Mutating a minibinder against biotin carboxyl carrier protein

The starting design is a 66-residue minibinder that sets three helices against its target, the biotin carboxyl carrier protein of acetyl-CoA carboxylase from Lactobacillaceae. Every structure here is predicted, and every binding outcome is computed, not measured.

Target sequence: MDTKMIEVLIKQLEQSSLHELELTLGNDSLHLVKASPAAAPAPVTPAPENTAATPVTPVPDKPQADEGTAVKAPLVGIVYLAPKPGADPYFQVGDHVKKGDVVCIIESMKMMNEIKSTVSGTVKAVKVDNESLVEYDQPLLIVQEDKA

Starting design: SEKILKENYDIFKEQMPKSQRKELKKDYKKYKKVFKKAEKKGDPKAMRLANLLFVLTEIAFYLEHN

Binder helix 1 lies against target Lys4, Met5 and Val8. Helix 2 covers target Ile78 and Leu133 and forms salt bridges nearby. Helix 3 spans both regions, from target Leu9 and Leu18 to Met109 and Lys110. Each trial mutates the baseline, the best binder so far.

Trial 1. Q: Binder Lys33 forms a salt bridge with target Glu131. Up, down, or flat: how does Lys33Arg affect predicted binding? A: Flat, so the baseline stays. Arginine keeps the bridge, suggesting that either positive side chain serves.

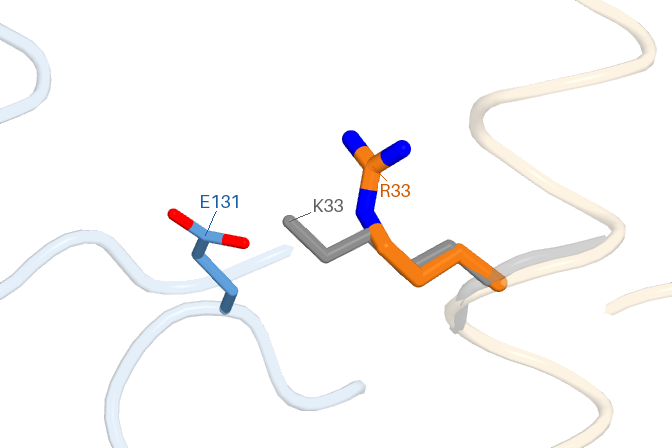
Lys33Arg beside target Glu131, with the old side chain gray, the new one orange and the target residue blue. Only one of the repeated predictions is pictured each time, with dashes for its possible hydrogen bonds; some don't hold up in repeat predictions, and the text doesn't count them.

Trial 2. Q: Binder Lys33 pairs with target Glu131, Leu53 rests on target Gly77, and Ala60 touches target Leu25. Do Lys33Arg, Leu53His and Ala60Phe leave predicted affinity intact? A: No, it drops. Arg33 keeps its bridge, His53 adds target Val76 and Leu133, and Phe60 adds target Met109. Polar histidine may suit this greasy patch poorly, though the bulky phenylalanine could also be responsible.

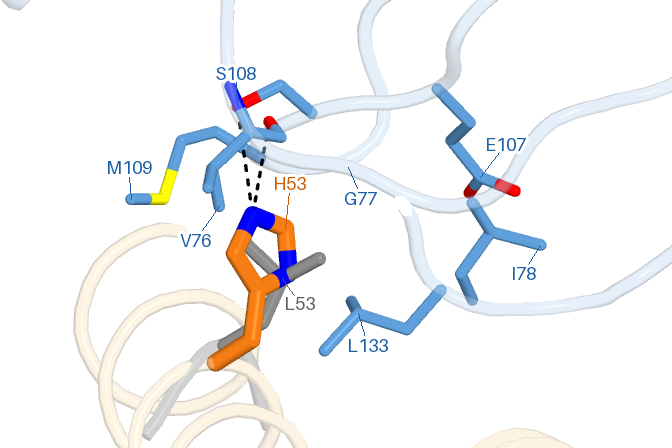
Leu53His near target Val76, Gly77 and Leu133.

Trial 3. Q: Binder Gln15 lies against target Met5. If Gln15Val were the only difference from the baseline, would predicted binding remain the same? A: No, it would fall sharply. The variant cannot be placed reliably, so its contacts are unknown. Short, branched valine favors helices less than glutamine does and may unsettle the end of helix 1.

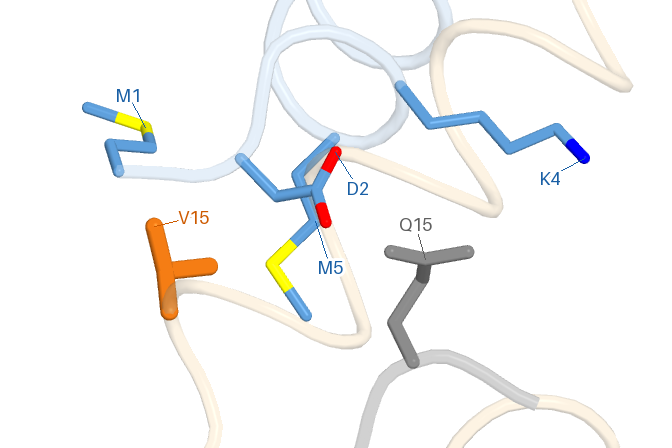
Gln15Val laid onto the earlier design's pose, near target Asp2, Lys4 and Met5.

Trial 4. Q: Binder Lys30 contacts target Ile78 and Glu107, Lys45 contacts target Ser17 and Glu135, and Arg48 hydrogen-bonds to the backbone of target Gln15. Do Lys30Val, Lys45Arg and Arg48Gln send predicted binding up or down, or leave it flat? A: Flat. Val30 loses the salt bridge to target Glu107, Arg45 keeps the one to target Glu135, and Gln48 meets target Ser16. The lost polar bonds seem dispensable, unless the mutations offset one another.

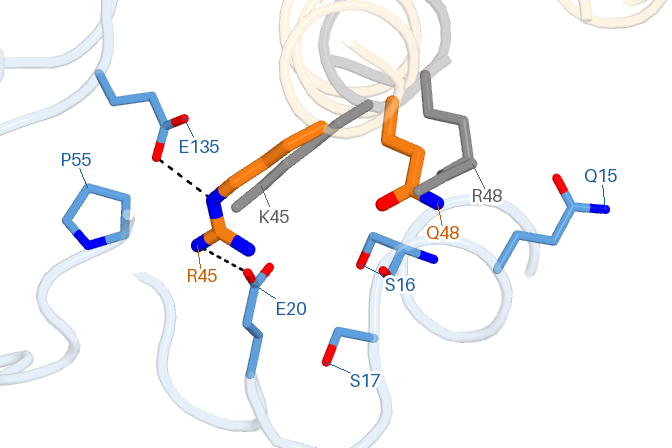
Lys45Arg and Arg48Gln near target Gln15, Ser16, Ser17 and Glu135.

Trial 5. Q: Binder Ala60 touches target Leu25. Does Ala60Met preserve modelled affinity? A: Yes, it is about the same. Methionine reaches target Leu23 instead, apparently an even trade of hydrophobic contacts.

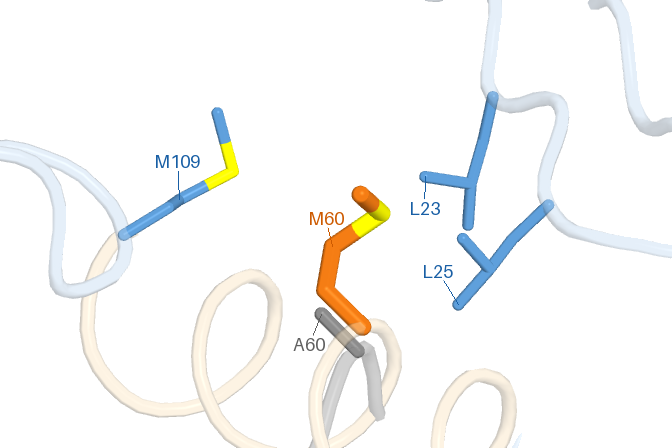
Ala60Met with target Leu23, Leu25 and Met109.

Trial 6. Q: Binder Phe12 sits against target Met5 and Val8. With Phe12Tyr as the only difference, would predicted binding stay the same? A: Yes, roughly. Tyrosine keeps both contacts and hydrogen-bonds to the backbone of target Met5. That bond may only repay the cost of taking the hydroxyl out of water.

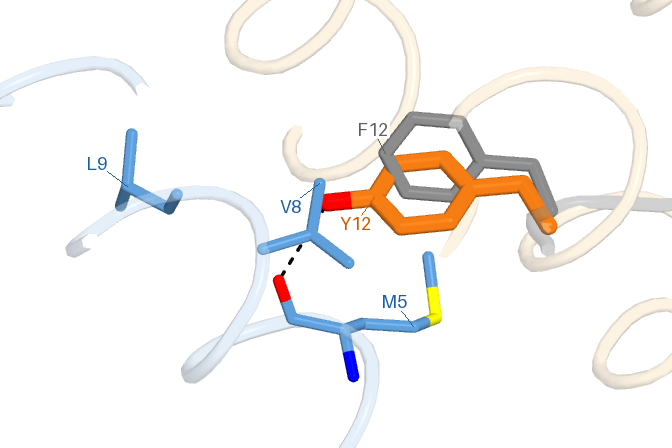
Phe12Tyr with target Met5, Val8 and Leu9.

Trial 7. Q: Binder Asn8 touches target Val8, Phe12 touches target Met5 and Val8, and Lys41 pairs with target Asp129. Is predicted binding up, down, or flat with Asn8Pro, Phe12Leu and Lys41Leu? A: Flat. Pro8 grazes target Val8, Leu12 retains target Met5, and Leu41 has no lasting partner. The thinner contacts do not explain this tolerance, particularly with a proline in a helix.

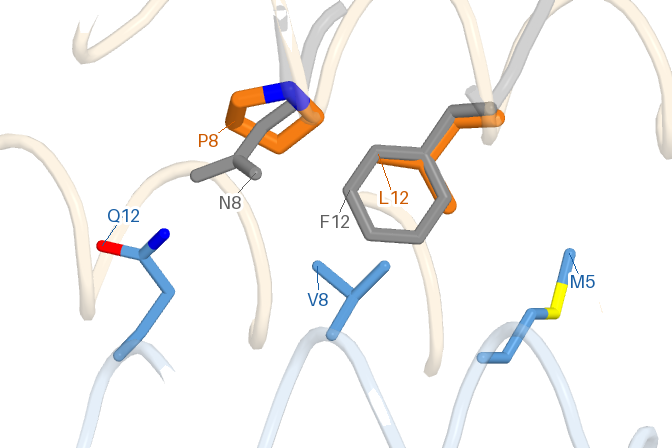
Phe12Leu and Asn8Pro near target Met5, Val8 and Gln12.

Trial 8. Q: Binder Lys41 bridges to target Asp129, Leu53 covers target Gly77, and Leu63 meets target Met1 and Leu25. Do Lys41Arg, Leu53Pro and Leu63Ile leave predicted affinity intact? A: No, it drops. Arg41 and Ile63 keep the same partners, while Pro53 shifts to target Leu133. Binder Lys33 and Arg48 lose their polar bonds to the target. Proline plausibly distorts helix 3, though its effect is not isolated.

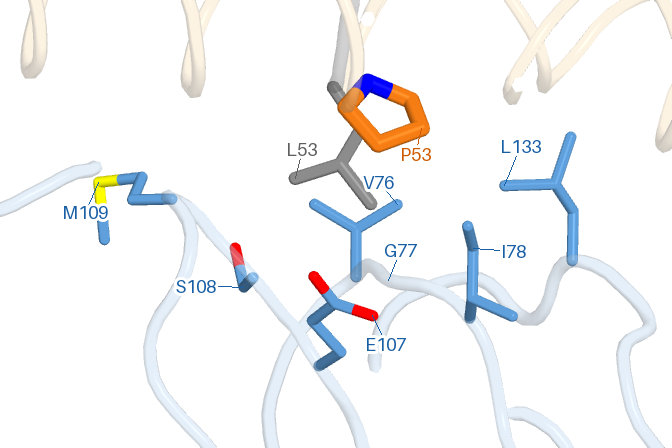
Leu53Pro near target Gly77, Ile78 and Leu133.

Trial 9. Q: Binder Glu58 only brushes target Lys110. If Glu58Arg were the sole change, would computed binding remain the same? A: No, it would decrease. Arginine brings a positive charge close to target Lys110, and binder Phe61 loses contact with that lysine. Repulsion is the likely cause.

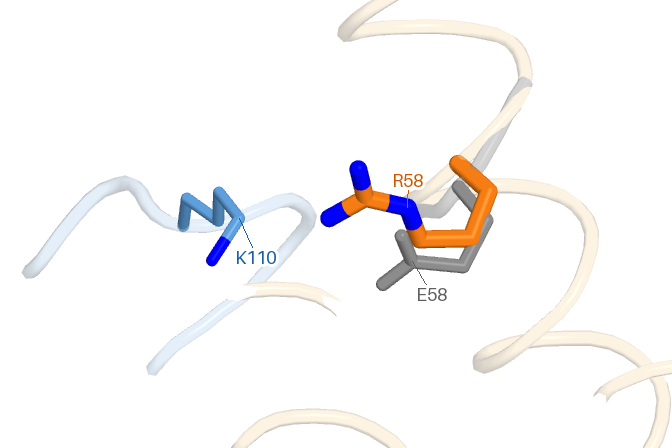
Glu58Arg beside target Lys110.

Trial 10. Q: Binder Gln15 touches target Met5, Arg48 bonds to the backbone of target Gln15, and Leu63 meets target Met1 and Leu25. Up, down, or flat: how do Gln15Lys, Arg48Ala and Leu63Ala affect predicted binding? A: Up, and this variant replaces the starting design as the baseline. Lys15 lies along target Asp2, Lys4 and Met5, forming a salt bridge with the aspartate. Ala48 touches target Ser16, and Ala63 retains target Leu25. The new bridge is a plausible reason, but the helix-favoring alanines may contribute.

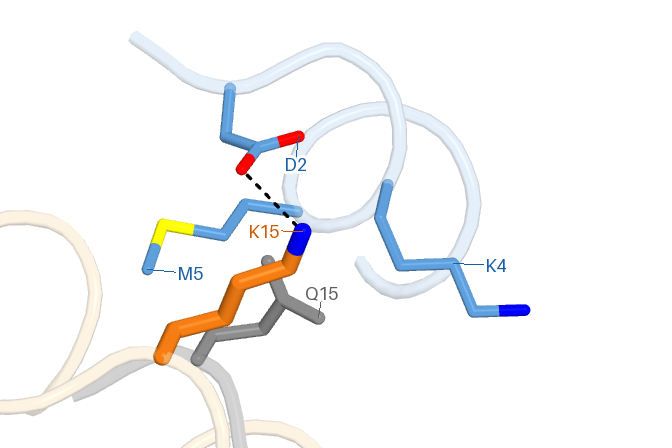
Gln15Lys with target Asp2, Lys4 and Met5.

Trial 11. Q: Binder Phe12 touches target Met5, Lys45 contacts target Ser17 and Glu135, and Leu56 nestles among target Leu9, Leu21 and Leu23. Is predicted affinity intact after Phe12Tyr, Lys45Arg and Leu56Phe? A: No, it drops steeply. Tyr12 only skims target Val8, Arg45 keeps its salt bridge, and Phe56 loses target Leu23. Because the first two mutations appear in earlier flat trials, suspicion falls on a rigid ring fitting poorly among the leucines, although Leu56Phe is not tested alone.

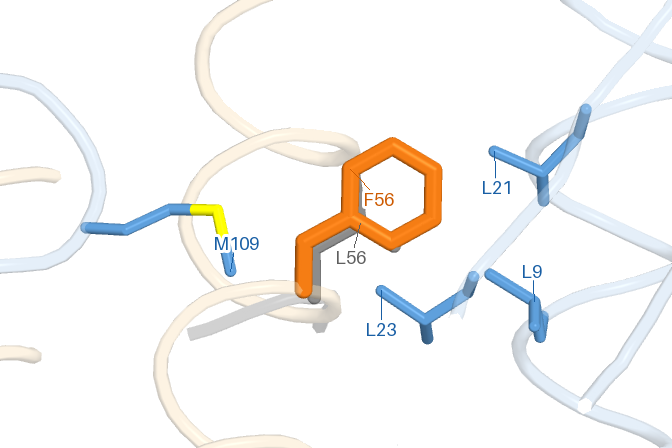
Leu56Phe among target Leu9, Leu21, Leu23 and Met109.

Trial 12. Q: Binder Phe61 rests against target Lys110. If Phe61Glu were the only difference, would predicted binding hold steady? A: No, it would decrease greatly, and no dependable pose emerges. Glutamate might seem a natural partner for lysine, but the ring probably supplies nonpolar packing, against the lysine's carbon chain or within the binder, that a charge cannot replace.

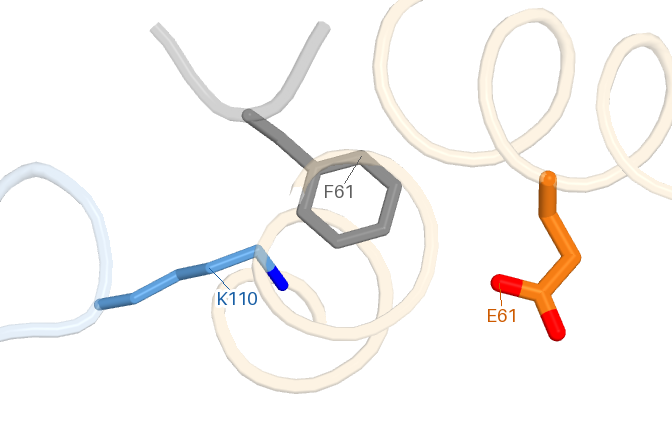
Phe61Glu laid onto the earlier design's pose, beside target Lys110.

Trial 13. Q: Binder Lys33 still pairs with target Glu131. On this baseline, is predicted binding up, down, or flat with Lys33Arg? A: Flat, so lysine stays. The bridge persists, again suggesting that the two side chains are interchangeable here.

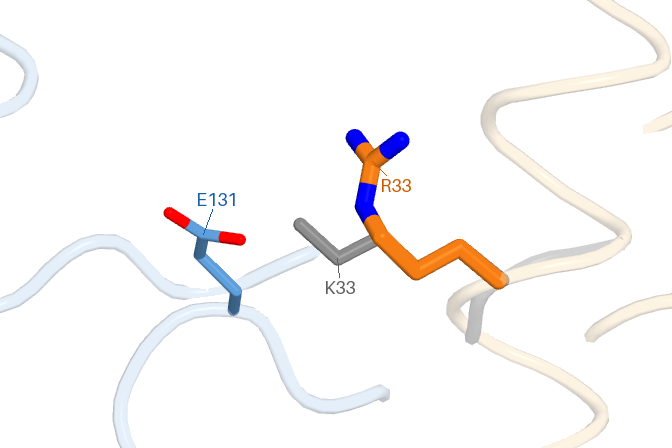
Lys33Arg beside target Glu131.

Trial 14. Q: Binder Asn8 touches target Val8, while Lys15 bridges to target Asp2 and Asp27 to target Lys110. Do Asn8Phe, Lys15His and Asp27Ser leave modelled affinity intact? A: No, it drops. Phe8 and His15 find no stable partners, and Ser27 scarcely reaches target Lys110, which gains a bridge to binder Glu58. Losing the original bridges and loosening helix 1 probably outweigh that gain, though no single mutation can be blamed.

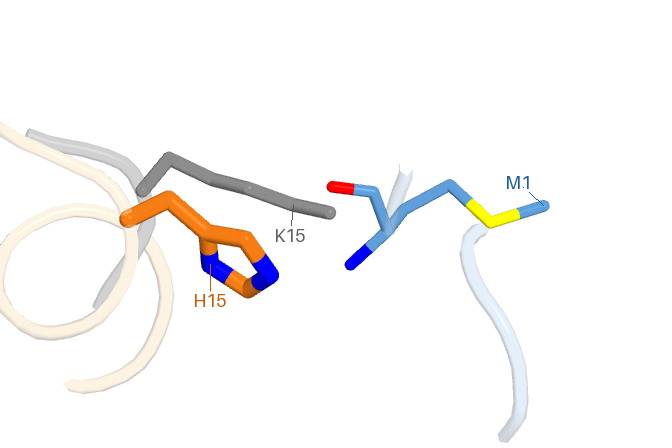
Lys15His near target Met1, with the old binder laid onto the new pose.

Trial 15. Q: Binder Ala50 makes glancing contact with target Leu133. If Ala50Ile were the only difference, would predicted binding remain the same? A: No, it would increase, and Ile50 joins the baseline. Isoleucine settles against target Leu133, and binder Val34 gains contact with target Ser132. The larger hydrophobic side chain likely fills space that alanine leaves empty.

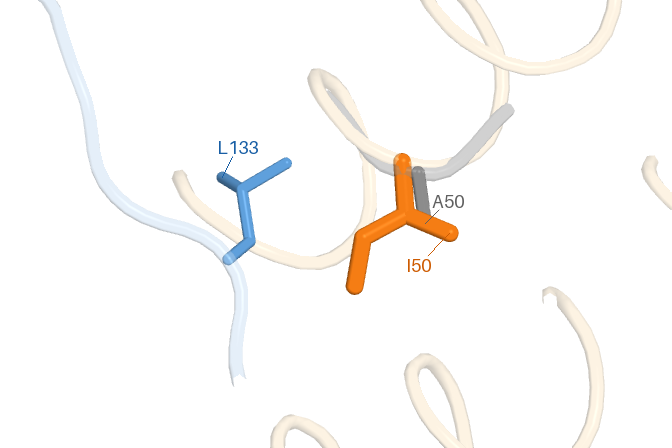
Ala50Ile beside target Leu133.

Trial 16. Q: Binder Asn8 lies against target Val8. Up, down, or flat: what does Asn8Met do to predicted binding? A: Down. Methionine still touches target Val8, but binder Ile11 loses that contact and Lys15 loses target Lys4. Helix 1 may shift, but contacts are also gained elsewhere, so the cause is unclear.

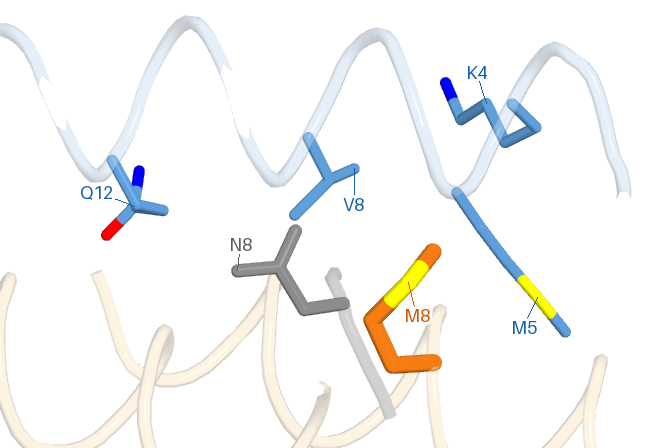
Asn8Met near target Lys4, Met5, Val8 and Gln12.

Trial 17. Q: Binder Leu52 fits against target Gln12, Leu13 and Leu18. Does Leu52Ile leave predicted affinity intact? A: No, it drops. Isoleucine keeps only target Gln12, and helix 1 also sheds contacts. Branching closer to the backbone probably gives a poorer fit to the target's leucines, despite the unchanged size.

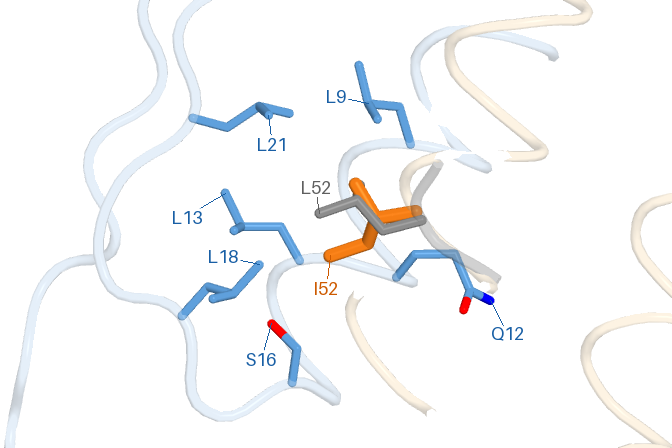
Leu52Ile near target Gln12, Leu13 and Leu18.

Trial 18. Q: Binder Lys15 bridges to target Asp2, Lys45 bridges to target Glu135, and Ala48 touches target Ser16. If Lys15Val, Lys45Arg and Ala48Arg were the only differences, would predicted binding stay the same? A: No, it would fall sharply. Val15 touches only target Met5, Arg45 keeps its bridge, and Arg48 bonds to the backbone of target Gln15. Valine is the likeliest culprit. It also fares badly in trial 3, with no bridge to lose, so its shape may matter as well as its lack of charge.

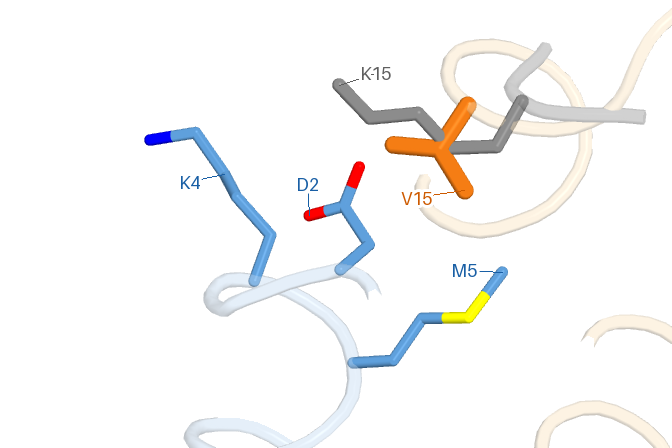
Lys15Val with target Asp2, Lys4 and Met5.

Trial 19. Q: Binder Leu52 contacts target Gln12, Leu13 and Leu18. Is predicted binding up, down, or flat with Leu52Met? A: Down. Methionine keeps the same partners, so the contacts do not explain the drop. Its more flexible chain may cost more to hold in place.

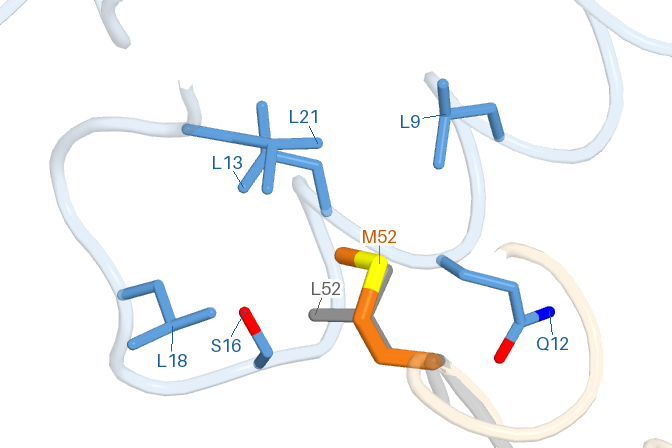
Leu52Met near target Gln12, Leu13 and Leu18.

The best design is the baseline from trial 15. It carries Gln15Lys, Arg48Ala, Ala50Ile and Leu63Ala, has a confidently modelled interface, and is predicted to bind far better than the start.

Final design: SEKILKENYDIFKEKMPKSQRKELKKDYKKYKKVFKKAEKKGDPKAMALINLLFVLTEIAFYAEHN

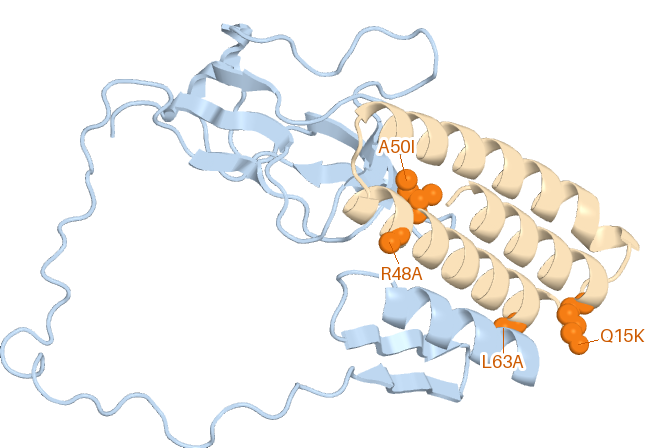
The final complex, with the target pale blue, the binder pale orange and the side chains that differ from the start as orange spheres.

The predictions favor a binder whose helix 3 presents a closely fitted hydrophobic face: Ile50 on target Leu133, Leu52 on target Leu13 and Leu18, and Phe61 against target Lys110. Single mutations support each of these. Combined mutations also point to keeping leucine at binder positions 53 and 56, and to a long, positive side chain at 15 that reaches target Asp2. Around target Lys110, the favored design keeps the binder's acidic Glu23, Asp27 and Glu58.

There is predicted latitude in the binder for arginine at 33, tyrosine at 12 and methionine at 60, and the best design needs only alanine at 48 and 63. The predictions argue against valine at 15, methionine at 8, isoleucine or methionine at 52, arginine at 58 and glutamate at 61. With less certainty, they also disfavor histidine or proline at 53 and phenylalanine at 56.